# Side-chain requirements for a minibinder against Staphylococcus Asp3

An exposed β-strand offers backbone hydrogen bonds that almost any extended chain could satisfy, so a selective partner must also complement the charged, polar and hydrophobic side chains around it. This is the problem posed by the site examined here on the accessory Sec system protein Asp3 from *Staphylococcus*. The binder is a 68-residue miniprotein. All interfaces are computer models, and all effects on binding are predicted from them, not measured.

Target sequence: MADAQHFNVYWRQINQSTFMYGARLQFKSGGALYYNRLMPSGTVIHEWYMHTNFYTDRAFPTLPFLKKGVTYHFKFHVTSTPANTIYFKIIFLKRNGTEAASYIAKDYEIDIEMPEDAYEYQVQMVNAAMESLHFKRIEIIPEEKVAAASHPADTLEALRQKGGG

Starting binder: LIIEFDPDFEYDIRLPEITRYRGERVRVFSISDGDGNVVILYVSLRGRLLRLIPLRGRLAIRIRDDDQ

Predicted structure:
């Protein structure tokens, strides 16, 4: 089994989706620091793509190829000031470009079953009144790789509504 | 426009204001590293690179158009 099951996705790019108006962005060894006091809530801070115009070996430093029908655990290693003022949206697209599914990860961790009709996906980091953030990475782990020993406890935590809802 | 940053280096990027260049509104990117190297980029509001000023030294960055 290839080690690709444990993907890490970093922020080391400015692209057309990167909101830079009024921004200061620092890329450091410990991650990206982004400051912006002028950004409206609901604005996408940055979006990651798979580069669907290229084969999978060209997904560098971008989203990895994921197998259809497989469940993946997404973990977003990020903090914000004020706390919990950013969220992530994962958007799966069909081959014709229409949405197959989308998900919001407000708790910075989410389990997603790959839709059978998904052709590609995008990940958005979205502002919800942040002043600054520290982004380390997006960690993506397939269910078959997640150690079996971790799953009953994680499920119980989810059922207990750890954030208090 | 896509700007890629080498993971072996640290960078500080500021976009302090919009200004005009040759009659066109542009976004001005100021990119520096920890060694005092600085590049200024003039990018149209549509994302096209209009001017690059290597103010000091050379930065380890790669700049690509999205190819339209």
């Amino acid at each position: 089994m290839a080690d690709a099951q444990h993907f890490n996705v970093y922020w080391r790019q400015i692209n057309q989706s990167t909101f830079m108006y009024g921004a200061r962005l620092q890329f450091k060894s410990g991650g990206a620091l982004y400051y912006n006091r002028l950004m409206p809530s609901g604005t996408v801070i940055h979006e990651w793509y798979m580069h669907t115009n290229f084969y999978t070996d060209r997904a560098f430093p971008t989203l990895p190829f994921l197998k259809k029908g497989v469940t993946y655990h997404f973990k977003f290693h990020v903090t914000s000031t004020p706390a919990n003022t950013i969220y992530f949206k994962i958007i799966f697209l069909k081959r014709n470009g229409t949405e197959a599914a989308s998900y919001i990860a407000k708790d910075y961790e989410i389990d997603i079953e790959m839709p059978e009709d998904a052709y590609e996906y995008q990940v958005q980091m979205v502002n919800a009144a942040m002043e600054s953030l520290h982004f380390k990475r997006i960690e993506i782990i397939p269910e078959e790789k997640v150690a079996a020993a971790s799953h009953p406890a994680d499920t119980l935590e989810a059922l207990r509504q750890k954030g208090g809802g | 426009l896509i700007i890629e940053f080498d993971p072996d280096f640290e960078y500080d990027i500021r976009l302090p204001e919009i200004t005009r260049y040759r009659g066109e509104r542009v976004r001005v990117f100021s990119i520096s590293d920890g060694d005092g190297n600085v590049v200024i980029l003039y990018v149209s509001l549509r994302g096209r690179l209009l001017r690059l000023i290597p103010l000091r030294g050379r930065l380890a960055i790669r700049i690509r158009d999205d190819d339209q």

Initially, the binder's first strand pairs with target R12 and I14, and its second with target L25 and F27. Each variant is compared with the parent sequence, the best design up to that point. Target residues are identified as such; all others belong to the binder.

## 1. Positions 15 and 29

Substituting L to I at position 15 and F to R at position 29 is predicted to destabilize the complex severely. Loop residue L15 lies against target Y21 and forms a backbone hydrogen bond with target A23, whereas I15 meets target M20 in a shifted pose. F29, in the fourth strand, covers that methionine, but R29 makes no lasting contact. Lost hydrophobic cover may contribute, although the two effects cannot be separated.

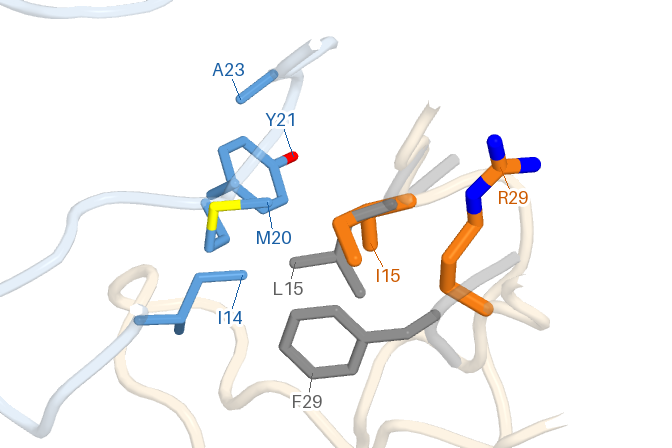
L to I at position 15 and F to R at position 29 near target I14, M20, Y21 and A23, with old side chains gray, new ones orange and target residues blue. These views use one predicted model apiece and draw its polar contacts as dashes; a bond that most other predictions lack is treated as absent in the text.

## 2. Positions 9 and 27

Combining F to Y at position 9 with R to K at position 27 is predicted to stabilize the complex. Loop residue 9 keeps its backbone hydrogen bond to target R12. In the fourth strand, K27 rests against target Y21, where R27 had no persistent partner. That contact may help, but neither substitution is tested alone. This variant becomes the parent sequence.

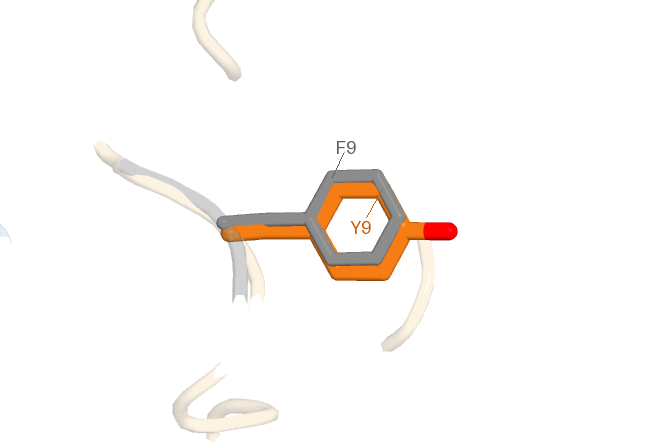
F to Y at position 9, with no target residue close enough to draw.

## 3. Position 10

The model predicts that E to V at position 10 destabilizes the complex. Both loop residues contact target K28, but only glutamate hydrogen-bonds to the backbone of target S29. Valine has no side-chain acceptor, and a new contact between P7 and target A59 apparently does not compensate.

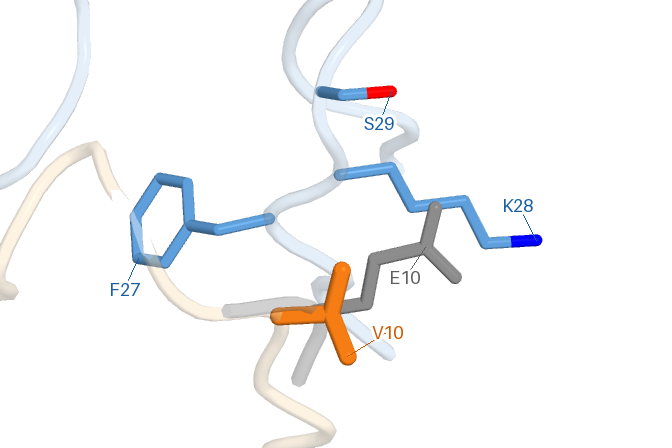
E to V at position 10 beside target F27, K28 and S29.

## 4. Position 1

For L to F at position 1, the prediction is a less stable complex. Either terminal residue only grazes target I14, N15 and Q16, so the contacts do not explain the loss.

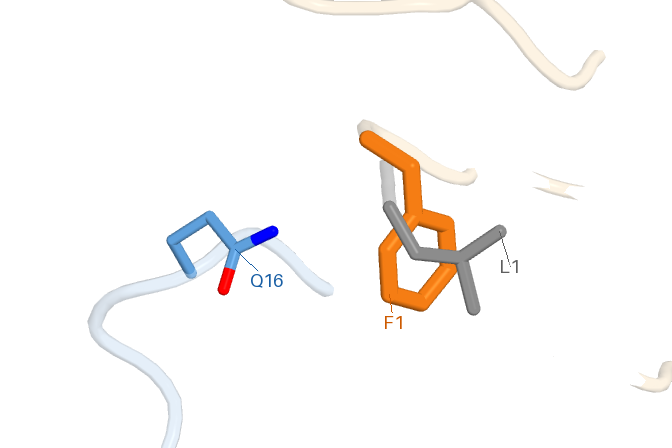
L to F at position 1 near target Q16.

## 5. Position 13

Substitution of I to K at position 13 is predicted to destabilize the complex greatly. From the second strand, I13 nestles among target I14, M20, L25 and F27 while pairing with the backbone of target L25. The variant cannot be placed reliably, probably because burying a charge among these nonpolar groups is costly.

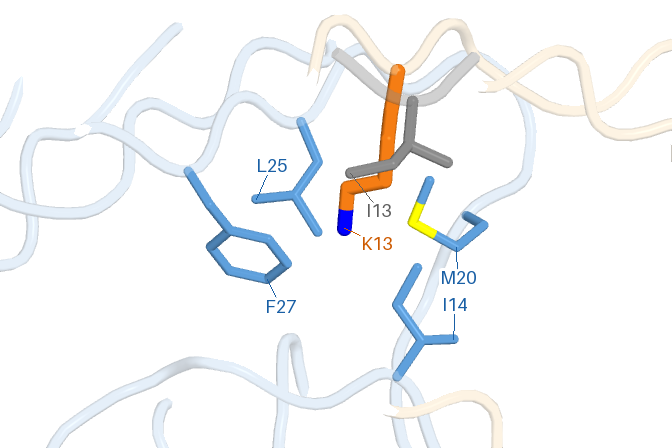
I to K at position 13, laid onto the parent's pose, among target I14, M20, L25 and F27.

## 6. Positions 11 and 64

Together, Y to W at position 11 and R to K at position 64 bring a large predicted destabilization. W11, in the second strand, retains both backbone and side-chain contact with target F27, and neither residue at 64 engages the target steadily. However, hydrogen bonds from D6 to target R12 and from E10 to target S29 disappear. The larger ring may disturb the neighboring loop, though its effect is not isolated.

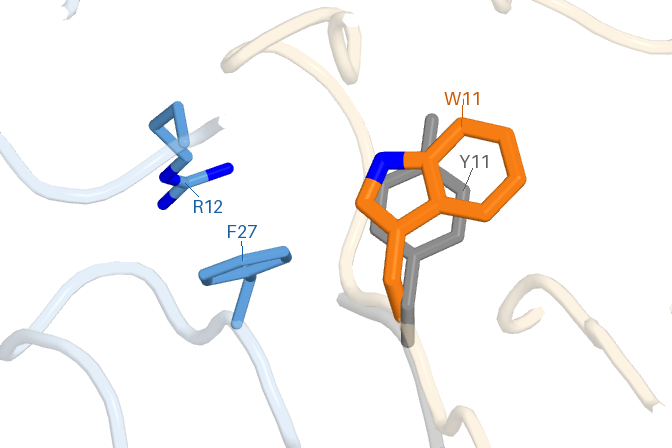
Y to W at position 11 beside target R12 and F27.

## 7. Positions 5 and 7

A variant with F to I at position 5 and P to A at position 7 is predicted to be much less stable in complex. F5, in the first strand, pairs with the backbone of target R12 and lies against target R12, Q13, I14 and F27; loop residue P7 only brushes target R12. No reliable binding mode emerges. Losing the ring is a plausible cause, but removing proline may also loosen the loop.

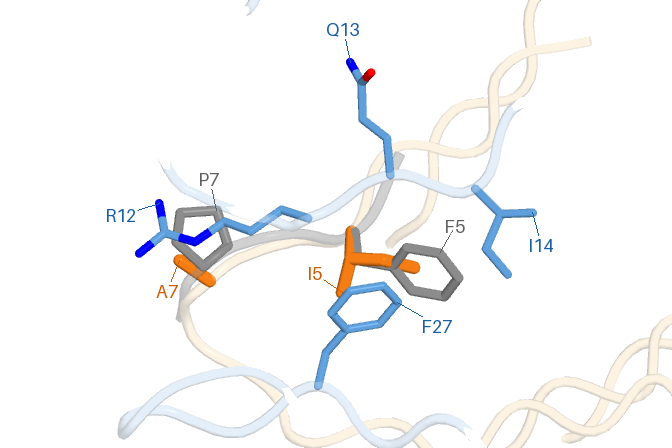
F to I at position 5 and P to A at position 7 near target R12, Q13, I14 and F27.

## 8. Positions 5 and 10

Pairing F to V at position 5 with E to I at position 10 is predicted to destabilize the complex sharply. The model finds no dependable arrangement. Valine probably underfills the space beside target I14 and F27, while isoleucine cannot reproduce glutamate's bond to target S29; either could contribute.

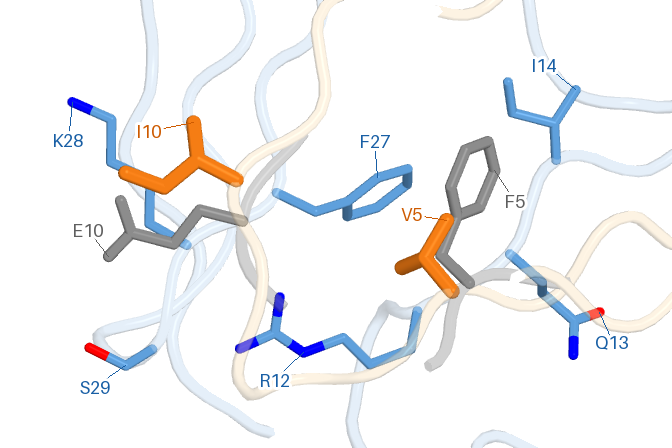
F to V at position 5 and E to I at position 10 near target R12–I14 and F27–S29.

## 9. Position 5

On its own, F to M at position 5 greatly destabilizes the modelled complex. M5 preserves the backbone pairing and the contacts with target R12, I14 and F27, but loses target Q13. A flexible chain seems a poor substitute for a flat ring, even though D8 gains a salt bridge with target R58.

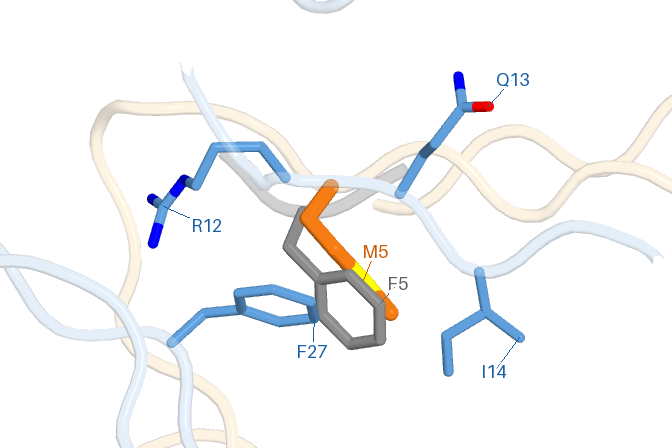
F to M at position 5 beside target R12, Q13, I14 and F27.

## 10. Positions 10 and 12

With E to Y at position 10 and D to S at position 12, predicted stability falls steeply. Both carboxylates are removed, one bonded to target S29 and the other, on the second strand, salt-bridged to target R24. The variant's placement is uncertain, perhaps because two polar anchors are lost at once.

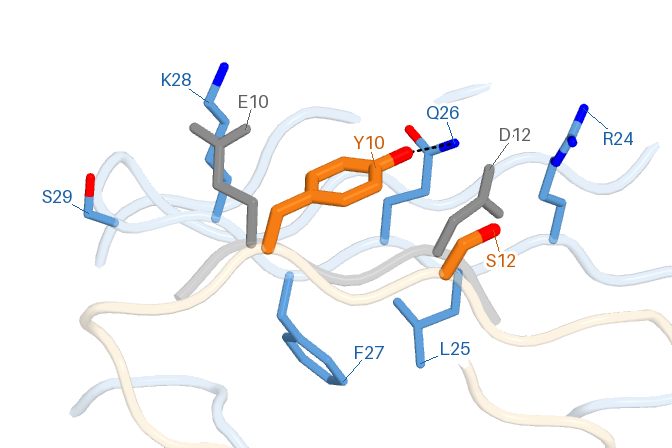
E to Y at position 10 and D to S at position 12 along target R24–S29.

## 11. Position 5

Changing F to W at position 5 is predicted to destabilize the complex strongly. No trustworthy interface is obtained. Aromaticity alone therefore seems insufficient, and the indole may be too bulky for the space between target R12, I14 and F27.

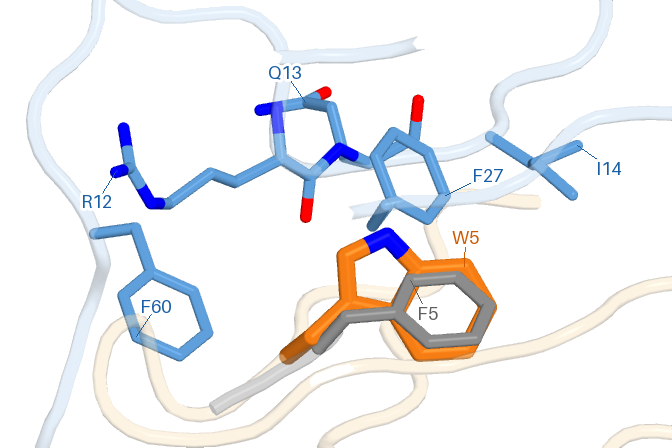
F to W at position 5 near target R12, Q13, I14, F27 and F60.

## 12. Position 5

Major destabilization is predicted for F to H at position 5. The binding geometry is again unresolved. Histidine is flat but smaller and more polar than phenylalanine, and probably complements target I14 and F27 poorly.

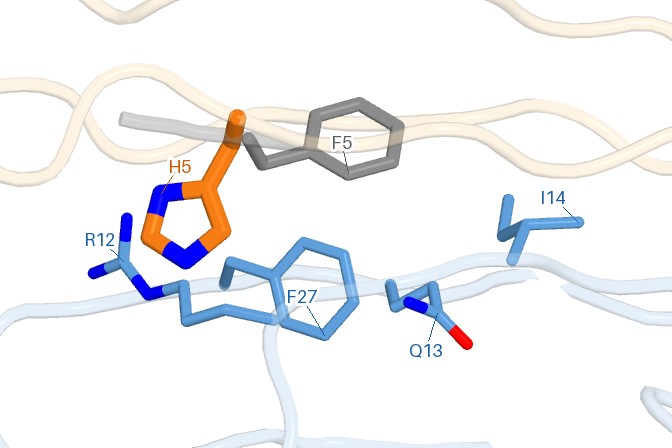
F to H at position 5, laid onto the parent's pose, beside target R12, Q13, I14 and F27.

## 13. Position 12

The substitution D to V at position 12 is predicted to destabilize the complex. Valine touches target Q26 but forfeits the salt bridge with target R24, and R14 also loses contact with that arginine. Aspartate may both anchor the strand and offset the repulsion between the two positive side chains.

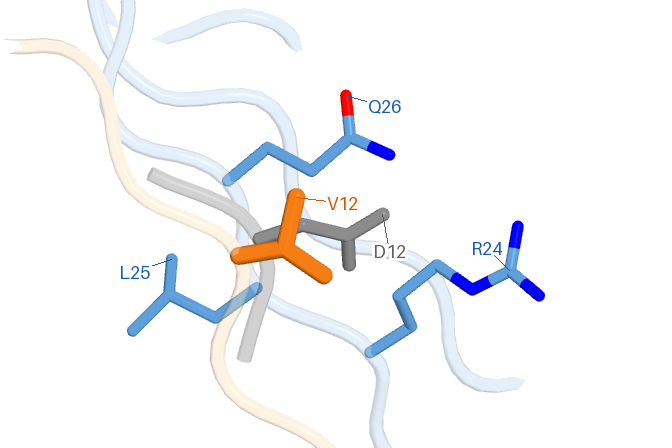
D to V at position 12 beside target R24, L25 and Q26.

## 14. Position 40

The substitution I to L at position 40 is predicted to stabilize the complex. Neither residue in this fifth-strand position has a steady target contact. Elsewhere, I3 gains contact with target I14 and L15 loses target Y21, suggesting an indirect adjustment through the binder's fold. This variant becomes the parent sequence.

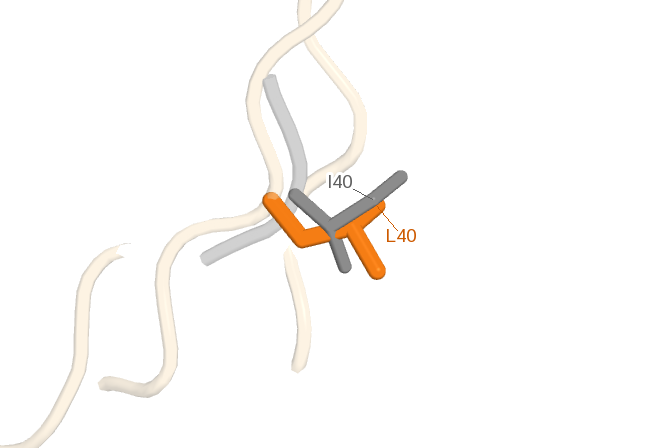
I to L at position 40, with no target residue close enough to draw.

## 15. Position 5

In the new parent sequence, F to M at position 5 lowers the predicted stability of the complex. The penalty is smaller than before, perhaps because D6 and P7 now reach target Y55. Methionine again keeps target R12, I14 and F27 but misses target Q13.

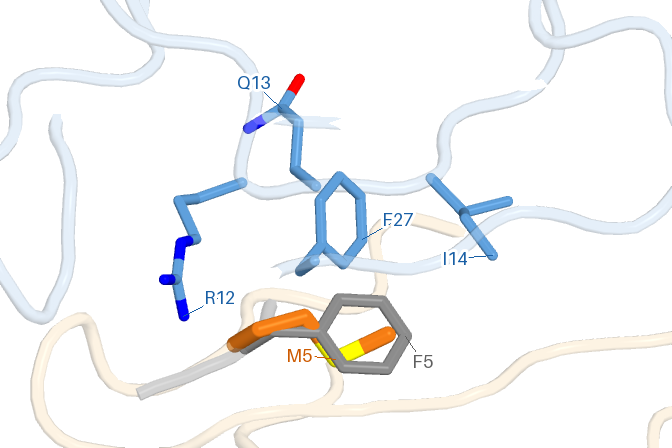
F to M at position 5 near target R12, Q13, I14 and F27.

## 16. Positions 1 and 2

Introducing L to M at position 1 and I to L at position 2 is predicted to destabilize the complex. M1 remains peripheral, while L2, in the first strand, adds target N15 to the existing contact with target Q13. Farther away, L15 trades target M20 for target Y21 and G22. These changes offer no clear explanation.

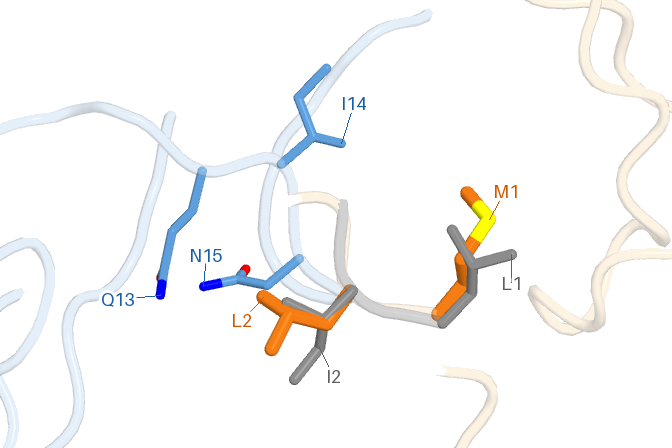
L to M at position 1 and I to L at position 2 beside target Q13, I14 and N15.

## 17. Position 2

Alone, I to L at position 2 leaves predicted stability essentially unchanged. Leucine again reaches target Q13 and N15, without evident benefit. The preceding loss therefore probably involves M1, alone or in combination. The parent sequence is retained.

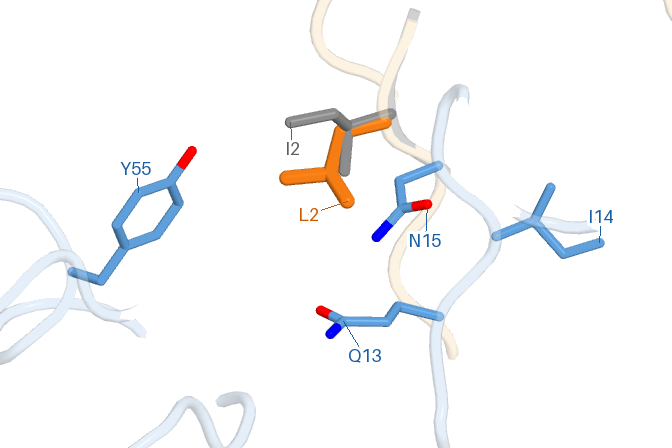
I to L at position 2 near target Q13, I14, N15 and Y55.

## 18. Positions 5 and 14

The combination of F to W at position 5 and R to I at position 14 is predicted to destabilize the complex profoundly. Replacing R14, in the second strand, removes a like charge beside target R24, yet no credible bound structure results. Tryptophan alone had a similar effect in the previous parent, so any contribution from I14 in the binder is obscured.

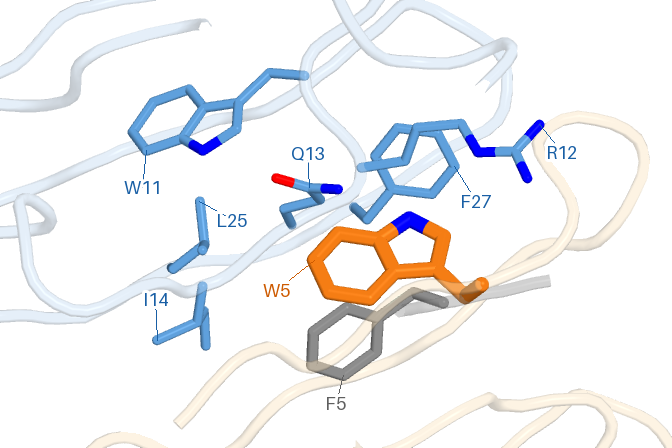
F to W at position 5 among target W11, R12, Q13, I14, L25 and F27.

## 19. Positions 2 and 7

Substituting I to T at position 2 and P to Q at position 7 yields a predicted loss of stability. T2 still meets target Q13, but Q7 gives up proline's contact with target A59 and only skims target R12. I3 also loses its side-chain contact with target I14, and I18 with target Y21. Greater loop flexibility or reduced hydrophobicity could be responsible.

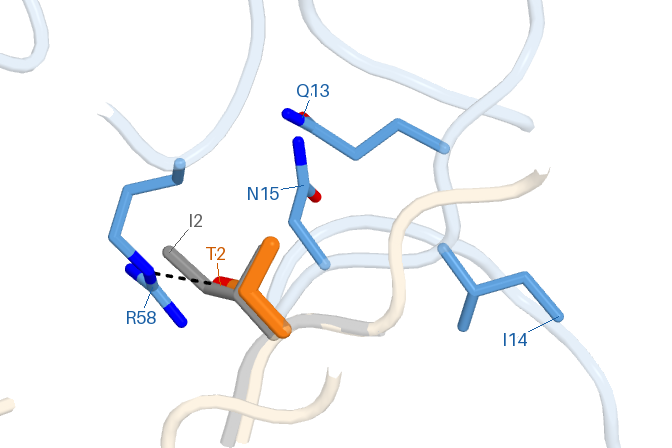
I to T at position 2 near target Q13, I14, N15 and R58.

## What the predictions favor at this site

The best design is variant 14, carrying F to Y at position 9, R to K at position 27 and I to L at position 40. Its complex is modelled with confidence and predicted to be far more stable than the starting one.

Final binder: LIIEFDPDYEYDIRLPEITRYRGERVKVFSISDGDGNVVLLYVSLRGRLLRLIPLRGRLAIRIRDDDQ

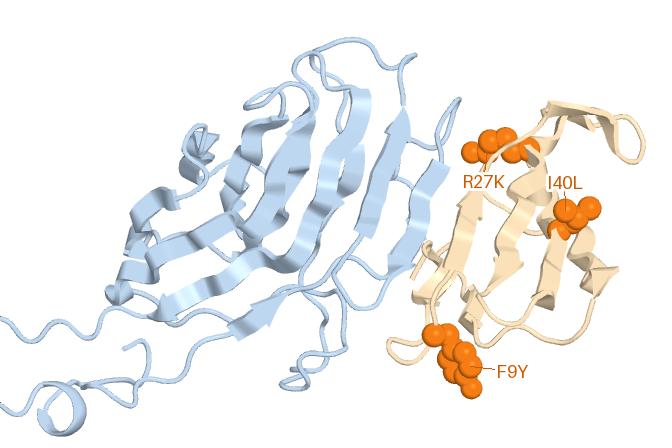
The final complex, with the target pale blue, the binder pale orange and side chains that differ from the start as orange spheres.

The predictions favor two strands paired with the target backbone through positions 3, 5, 11 and 13, with a closely fitted hydrophobic center. Position 5 prefers phenylalanine against target R12, Q13, I14 and F27; aliphatic, bulkier and more polar alternatives all fare worse. Position 13 favors a nonpolar side chain such as isoleucine over a charged lysine. Around this center, acidic residues are preferred: E10 for the backbone of target S29, and D12 for target R24.

Evidence from paired substitutions more tentatively supports keeping P7, Y11, and the hydrophobic L15 and F29 beside target M20. Position 2 accepts isoleucine or leucine, while position 1 does best as leucine. The predicted gains come from conservative changes outside the center, and the main things to avoid are reshaping F5, burying a charge at position 13 and removing the flanking carboxylates.